The target is the bacterial glycine cleavage system H protein.

Target sequence: MEFPEDLYYSKEHTWVRLAAGKAVIGVTDHAQKELGAIVFADLPEDGADIEKNEILGSLESSKTVAEVVAPISGQVLKSNRDLEEDPSLINDDPYGNGWLVAMEIDDPDELEGLLNSVEYENFLEKKDARKEVKG

Starting minibinder sequence: DEESEAERKERRRERFQRILSPLRRQVFRLFLEARASGDPEAWRAYRRLKAIHKYLKRRAKRYLR

Computed backbone of the complex, before any changes:
Amino acid sequence: MEFPEDLYYSKEHTWVRLAAGKAVIGVTDHAQKELGAIVFADLPEDGADIEKNEILGSLESSKTVAEVVAPISGQVLKSNRDLEEDPSLINDDPYGNGWLVAMEIDDPDELEGLLNSVEYENFLEKKDARKEVKG
Amino acid sequence: DEESEAERKERRRERFQRILSPLRRQVFRLFLEARASGDPEAWRAYRRLKAIHKYLKRRAKRYLR
């Protein structure tokens, strides 16, 4: 399972890549593995205002439909239109061509609430360790 | 020549983005500078510009409603 070091992560299993106040957002490798094969992505319109913790879109797999929770606030510059034809990009390349949304961020303070790669990996491990304590 | 309501709204959004986008980038730059320096004056400059951007975003949102 991959945890690129240049990203911010949320507990809702999204990632954020930042450059010059612009953010690219997708779901983590963990999230796409949990969902299975993605068959549809419902993403916001260009220009939409998104607030942290709101639903920015949804992903449909053969198993379920998952809501994508916004990790930060901002305005949508562009949704990934390649996902209209090939939503499996989310499975095949979640940190690259499987990106969901590009945004300009409104509030850099919100980055303080996100996890780095080590913290996200530890977060996932703590969930598993908590289950084992009961065993 | 006949522009839809959606097209008029998009043009207004684009005009506001020409003002808002440079401000967003400057807010982010001041954030990075303040975090790197730890200087209380740098943090105050960041917060001031962020407040201005938030105000202008609210005004733009009212126009686009």
């Amino acid at each position: 399972m991959e945890f690129p070091e240049d990203l911010y992560y949320s507990k809702e299993h999204t990632w954020v890549r930042l450059a010059a106040g612009k953010a690219v957002i997708g779901v983590t490798d963990h999230a796409q593995k949990e969902l299975g094969a993605i068959v549809f992505a419902d993403l916001p319109e260009d220009g939409a205002d998104i607030e942290k913790n709101e639903i920015l879109g949804s992903l449909e797999s053969s198993k379920t439909v998952a809501e994508v929770v916004a990790p930060i606030s901002g305005q949508v510059l562009k949704s990934n239109r390649d996902l209209e034809e090939d939503p499996s990009l989310i499975n095949d390349d979640p940190y690259g061509n499987g990106w969901l949304v590009a945004m300009e961020i409104d509030d850099p303070d919100e980055l303080e609430g996100l996890l780095n790669s080590v913290e996200y990996e530890n977060f996932l491990e703590k969930k598993d360790a908590r289950k084992e304590v009961k065993g | 020549d006949e522009e839809s309501e959606a097209e008029r709204k998009e043009r207004r959004r684009e005009r506001f983005q020409r003002i808002l986008s440079p401000l967003r980038r400057q807010v982010f730059r001041l954030f990075l500078e303040a975090r790197a320096s730890g200087d209380p004056e740098a943090w105050r400059a960041y917060r001031r510009l962020k407040a201005i951007h938030k105000y202008l975003k609210r005004r733009a949102k009212r126009y686009l409603r």

All structures and outcomes here are computed predictions, and none comes from an experiment.

The first trial makes R24Q in the starting design, the initial parent, and the variant is predicted to bind less tightly. In the binder's first helix, R24 lies against target Q75 and E104 and forms salt bridges with E104 and D106. Neutral glutamine cannot form these bridges, which may be why the variant has no reliable placement on the target.

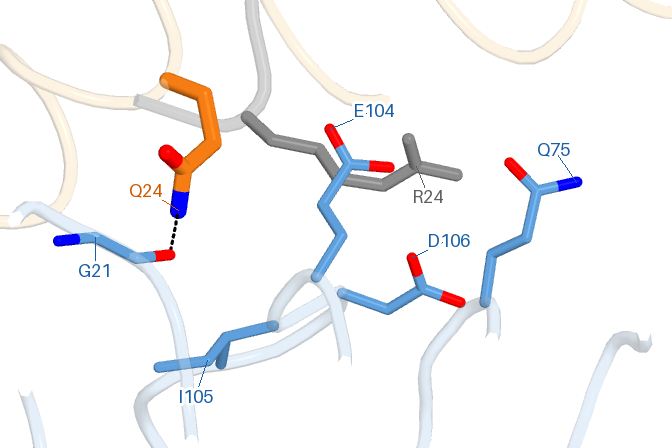
R24Q is shown near target Q75, E104 and D106, with the old side chain gray, the new one orange and target residues blue. Throughout, dashed lines are the polar contacts of just the one model drawn; the text counts only contacts that most of the models share.

Trial 2 makes K57Y in the second helix, and as far as predicted binding goes, it is detrimental. The parent's lysine pairs with target E51 and D106. Tyrosine puts an uncharged ring beside these acids, probably sacrificing their attraction, though the variant's position is too uncertain to tell.

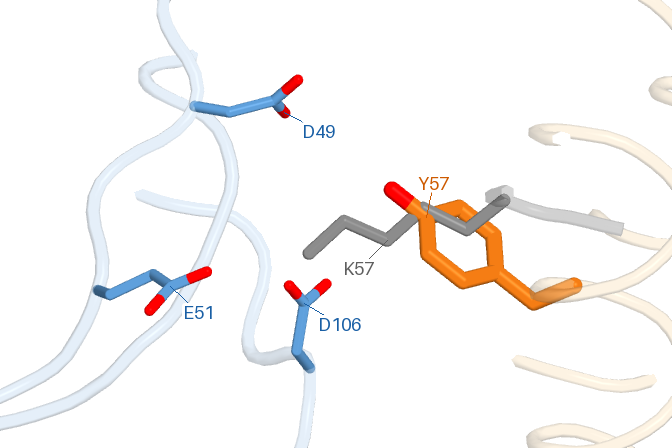
K57Y is shown with target D49, E51 and D106.

In trial 3, F28Y is beneficial for modelled binding. In the first helix, F28 touches target L18, A20, G21, I105 and P108, a largely nonpolar patch. Tyrosine keeps only A20, G21 and P108, so the contacts do not explain the gain. This variant becomes the parent.

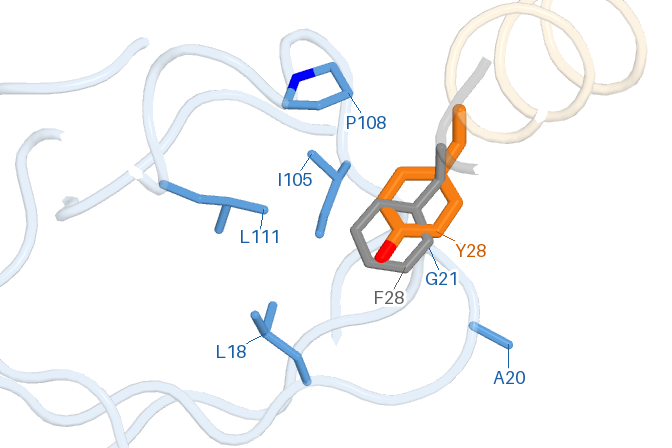
F28Y is shown with target L18, A20, G21, I105 and P108.

Trial 4 combines R24K, K50E, H53E and K61L, and the variant is predicted to bind far less tightly than the parent. Binder R24 bridges to target E104 and D106, binder K50 to D107 and D109, and binder H53 rests against D106, while K61 has no steady partner. No dependable complex emerges. The new glutamates plausibly repel this acidic stretch, but the trial isolates no single substitution.

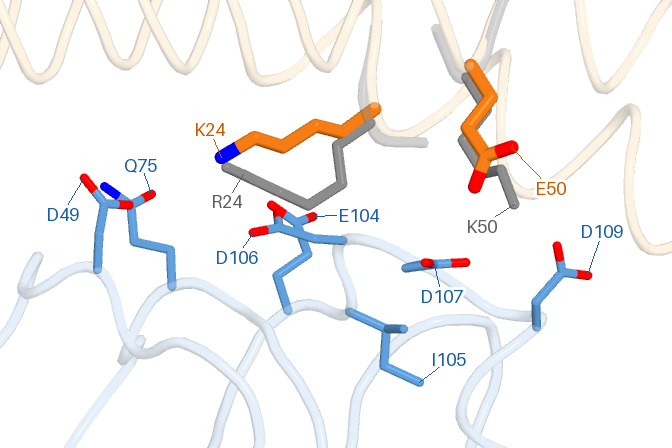
R24K and K50E are overlaid on the parent's pose near target E104, D106, D107 and D109.

Trial 5 makes Q17E, R24K, K50M and K57Q, a set that is strongly detrimental to computed binding. In the parent, Q17 hydrogen bonds to target Q75, while binder K50 and K57 pair with target acids. Besides altering R24, the set removes positive charge and adds negative charge opposite an acidic surface, which may explain why the variant cannot be placed with confidence.

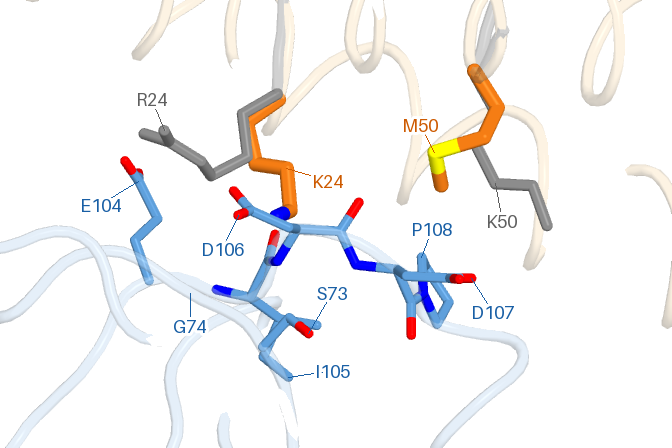
R24K and K50M are overlaid on the parent's pose near target E104, D106 and D107.

Trial 6 tests R24K alone, and it is very harmful to predicted binding. The parent's arginine lies along target E104 and I105 and bridges to E104 and D106, whereas the lysine variant has no clear binding position. Positive charge is apparently not enough, and arginine's reach and broad, hydrogen-bonding guanidinium group probably matter. This substitution could by itself account for the losses in trials 4 and 5, so those say little about their other substitutions.

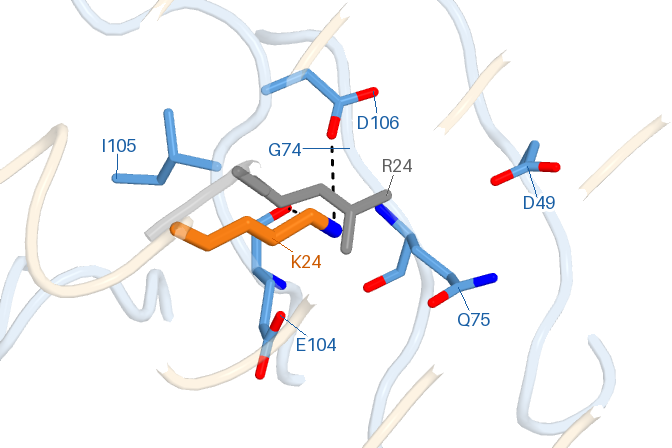
R24K is shown with target Q75, E104, I105 and D106.

In trial 7, the Y28L variant is predicted to bind more tightly than the parent. Leucine keeps target G21 and P108, gives up A20 and regains L18 and I105. Nearby, binder F31 gains target L111 and E112, and binder L32 reaches L18, although binder K50 no longer nestles against D107 and binder K57 loses its bridge to E51. A smaller aliphatic side chain may let the helix settle better on the nonpolar patch. L28 is carried forward.

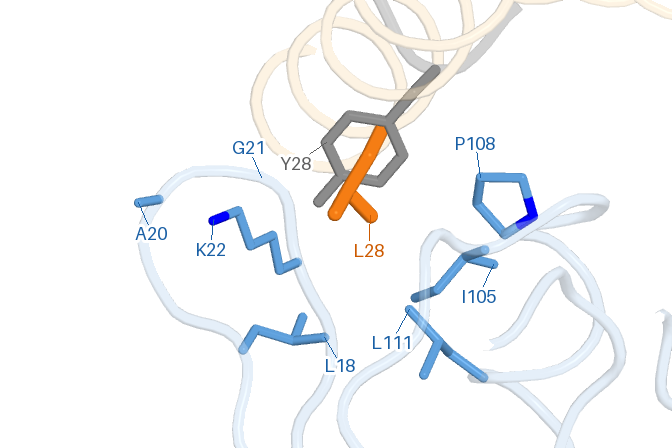
Y28L is shown with target L18, G21, I105 and P108.

Trial 8 makes E14R, and as far as predicted binding goes, it is neutral. Neither side chain at this first-helix position holds a steady contact with the target, which suggests that added positive charge does little without a partner. The parent keeps E14.

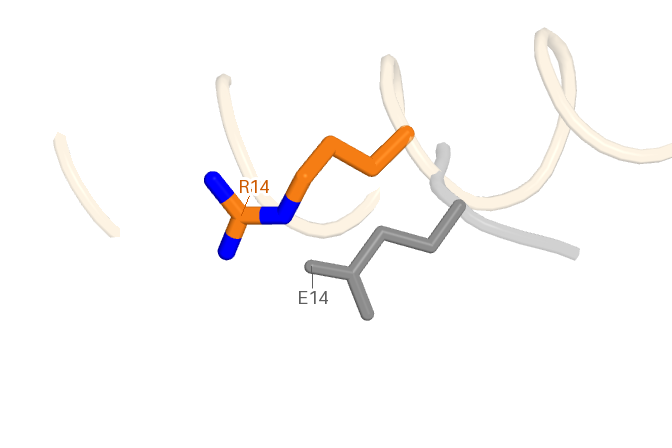
E14R is shown with no target residue near enough to draw.

In trial 9, R24E is very harmful to modelled binding. The arginine that pairs with target E104 and D106 gives way to a carboxylate, and no trustworthy complex results. Repulsion likely compounds the loss of the guanidinium group.

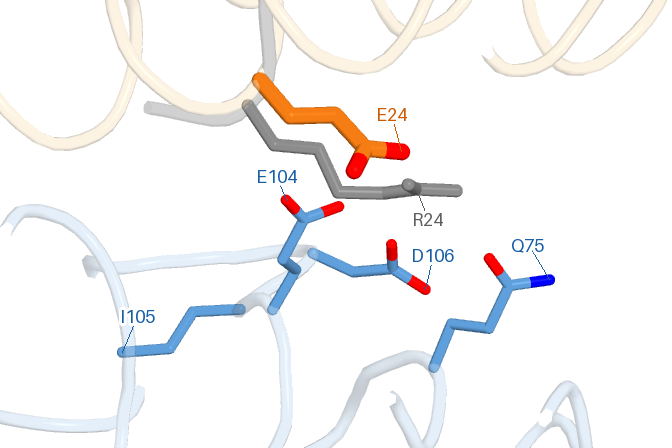
R24E is overlaid on the parent's pose near target E104 and D106.

In trial 10, the Q17H variant is predicted to bind about as tightly as the parent. Histidine preserves this first-helix position's hydrogen bond to target Q75 and also leans against that residue. One polar side chain seems to stand in for another, and the parent stays unchanged.

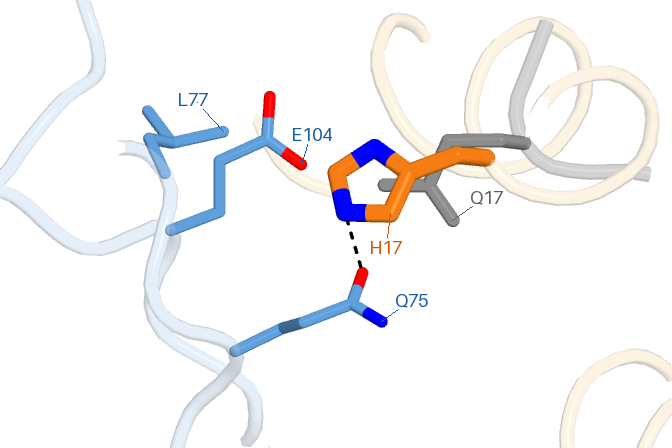
Q17H is shown with target Q75, L77 and E104.

Trial 11 combines R25M, F31D, R35N and H53Q, which together are strongly detrimental to computed binding. In the parent, R25 pairs with target E104, F31 covers target P108, L111 and E112, R35 engages target Y8 and E112, and H53 meets target D106. The variant's placement is unresolved. Lost salt bridges and an aspartate facing nonpolar residues and an acid are plausible causes, but cannot be separated.

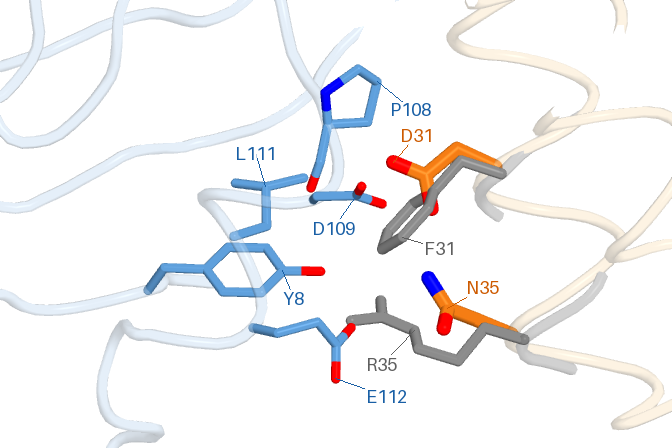
F31D and R35N are overlaid on the parent's pose near target Y8, P108, L111 and E112.

Trial 12 makes R24Q, L32M, Y46F and K57L, and the combination is very harmful to predicted binding. Binder L32 touches target L18, binder Y46 hydrogen bonds to D109, and binder R24 and K57 both bridge to D106. The set removes those charges and the tyrosine hydroxyl, leaving no convincing bound arrangement. R24Q is already unfavorable alone in trial 1, and the share of the others is unclear here.

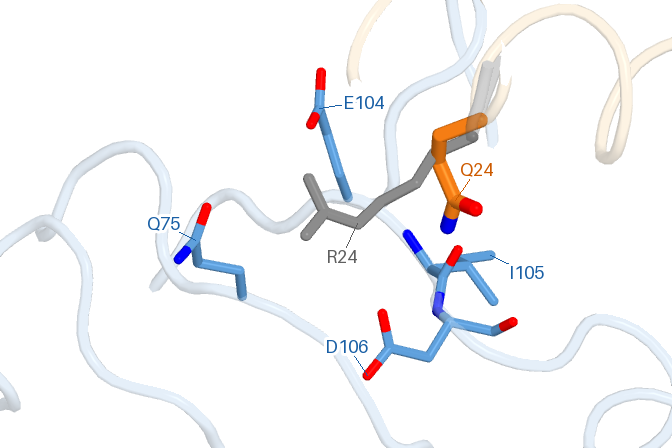
R24Q is overlaid on the parent's pose near target Q75, E104 and D106.

Trial 13 combines E3M, Q17R, R35K and Y55A, and the variant is predicted to bind more tightly than the parent. Binder R17 only grazes target Q75, and binder R24 now makes a hydrogen bond to Q75 in its place. Binder K35 retains the salt bridge to target E112 but loses the hydrogen bond to Y8. Binder positions 3 and 55 have no lasting target contact before or after. The contacts offer no clear explanation, and no substitution can be credited alone. All four are carried forward.

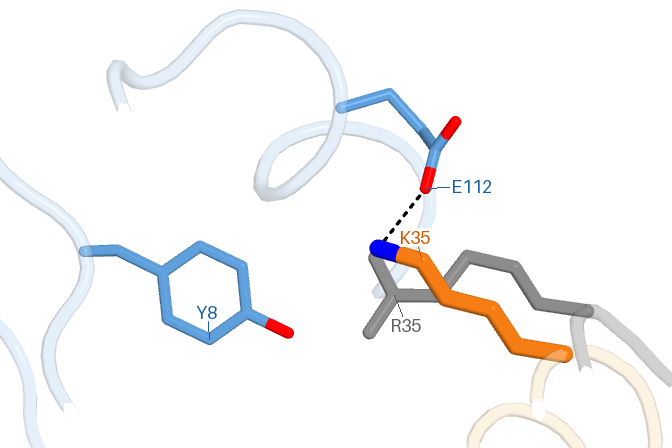
R35K is shown with target Y8 and E112.

Trial 14 makes A60Q, and as far as modelled binding goes, it is neutral. Neither residue at this second-helix position steadily engages the target. Binder H53 gains a hydrogen bond to the backbone of target D106 without evident benefit, and the parent keeps A60.

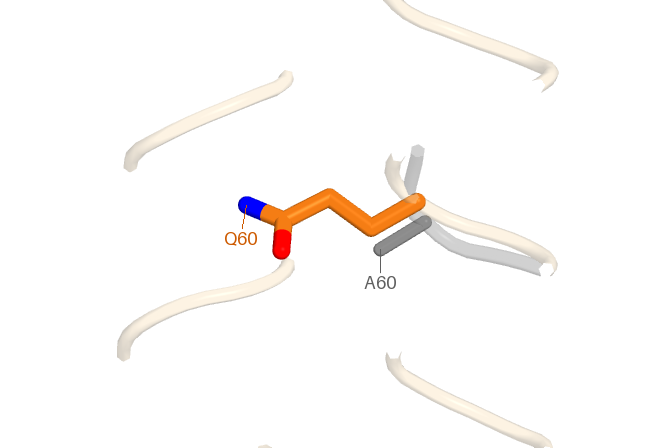
A60Q is shown with no target residue close enough to include.

Trial 15 makes R24Q in the current parent, where it is very harmful to predicted binding. Glutamine still touches target E104 and finds a hydrogen bond to the backbone of I105, but loses the bond to Q75 and the salt bridges to E104 and D106. Binder H53 and K57 also stop resting against D106, suggesting that the arginine helps seat the second helix as well.

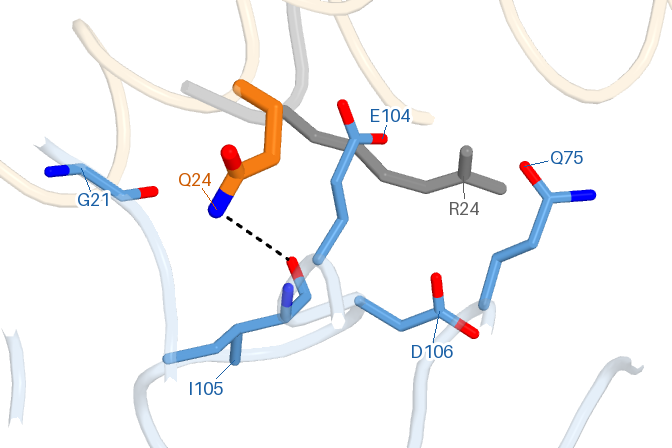
R24Q is shown with target Q75, E104, I105 and D106.

In trial 16, the R24D variant is predicted to bind far less tightly than the parent. Arginine's links to target Q75, E104 and D106 are exchanged for a short acidic side chain, and the binder finds no well-defined position. As with glutamate, the charge is presumably ill suited to this site.

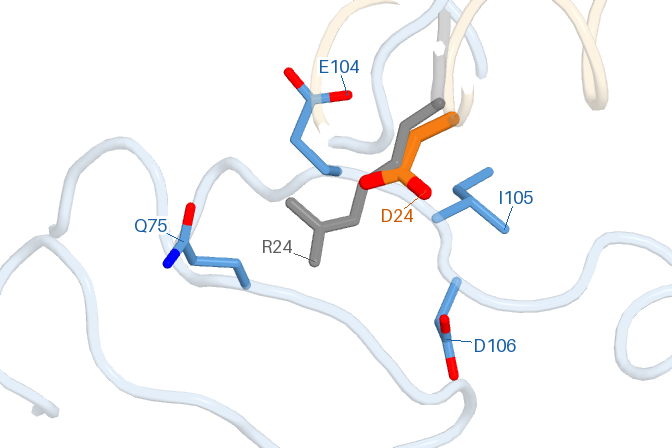
R24D is shown with target Q75, E104 and D106.

Trial 17 makes H53F in the second helix, and as far as computed binding goes, it is beneficial. Both rings lie against target D106, and the larger, less polar phenylalanine may fit there more snugly. Binder R24 gains packing against target Q75 but loses its salt bridge to E104, so the contacts do not settle the reason. The variant becomes the parent.

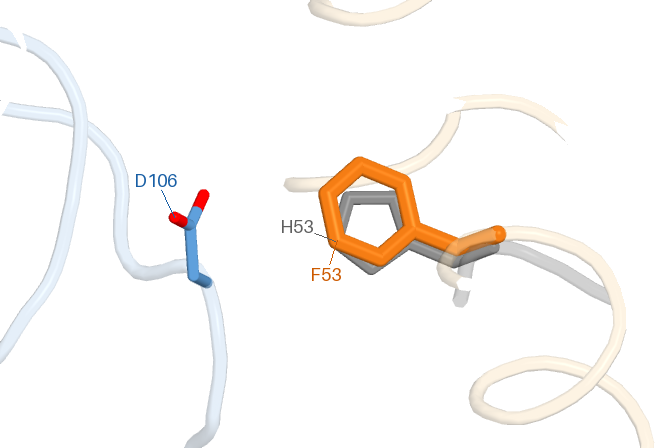
H53F is shown beside target D106.

In trial 18, Y46F is very harmful to predicted binding. From the second helix, Y46 sits against target P108 and D109 and hydrogen bonds to both the side chain and backbone of D109. Phenylalanine loses all of this and touches target E112 instead. Since only the hydroxyl is removed, its hydrogen bonds probably hold the ring in place. The parent keeps Y46.

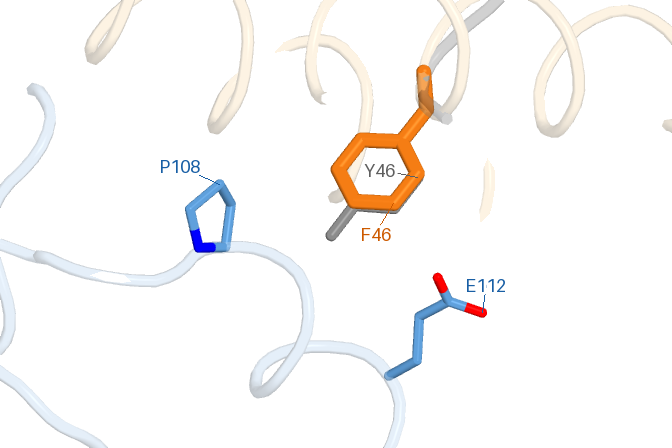
Y46F is shown near target P108 and E112, with the parent overlaid on the variant's pose.

The best design overall comes from trial 17 and is predicted to bind far more tightly than the start, with a confidently modelled interface. Relative to the start, it carries E3M, Q17R, F28L, R35K, H53F and Y55A.

Final sequence: DEMSEAERKERRRERFRRILSPLRRQVLRLFLEAKASGDPEAWRAYRRLKAIFKALKRRAKRYLR

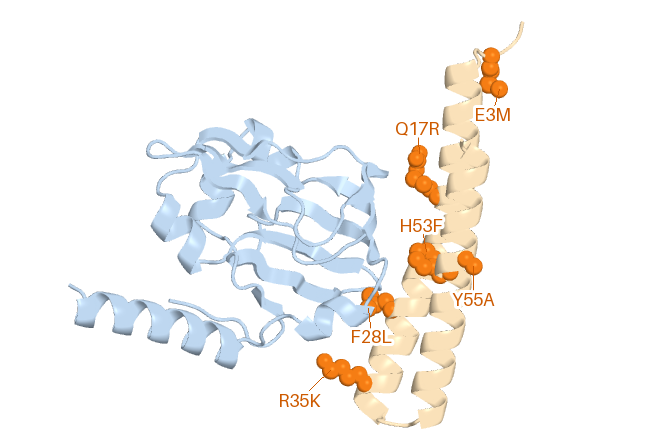
The whole final complex is shown with the target pale blue, the binder pale orange and side chains that differ from the start as orange spheres.

The predictions favor a binder that meets the target's acidic stretch from E104 to E112 with well-placed cations and hydrogen bond donors, while covering the nonpolar patch around L18, I105 and P108. The clearest preferences are arginine at binder position 24, facing target Q75, E104 and D106, and tyrosine at 46, bonding to target D109. At binder position 28, leucine is favored over the aromatic residues tried, and at 53, phenylalanine over histidine.

Binder V27, F31 and L32 complete the nonpolar face, S21 hydrogen bonds to the target, and R25, K35, K50 and K57 supply salt bridges, although of these only K57 is tested alone. Binder position 17 accepts several polar side chains, and positions 14 and 60 tolerate the substitutions tried. The predictions argue against replacing R24, even with lysine, removing the Y46 hydroxyl, or exchanging K57 for tyrosine. They also disfavor acids opposite the target's acidic stretch, clearly at binder position 24 and more tentatively elsewhere.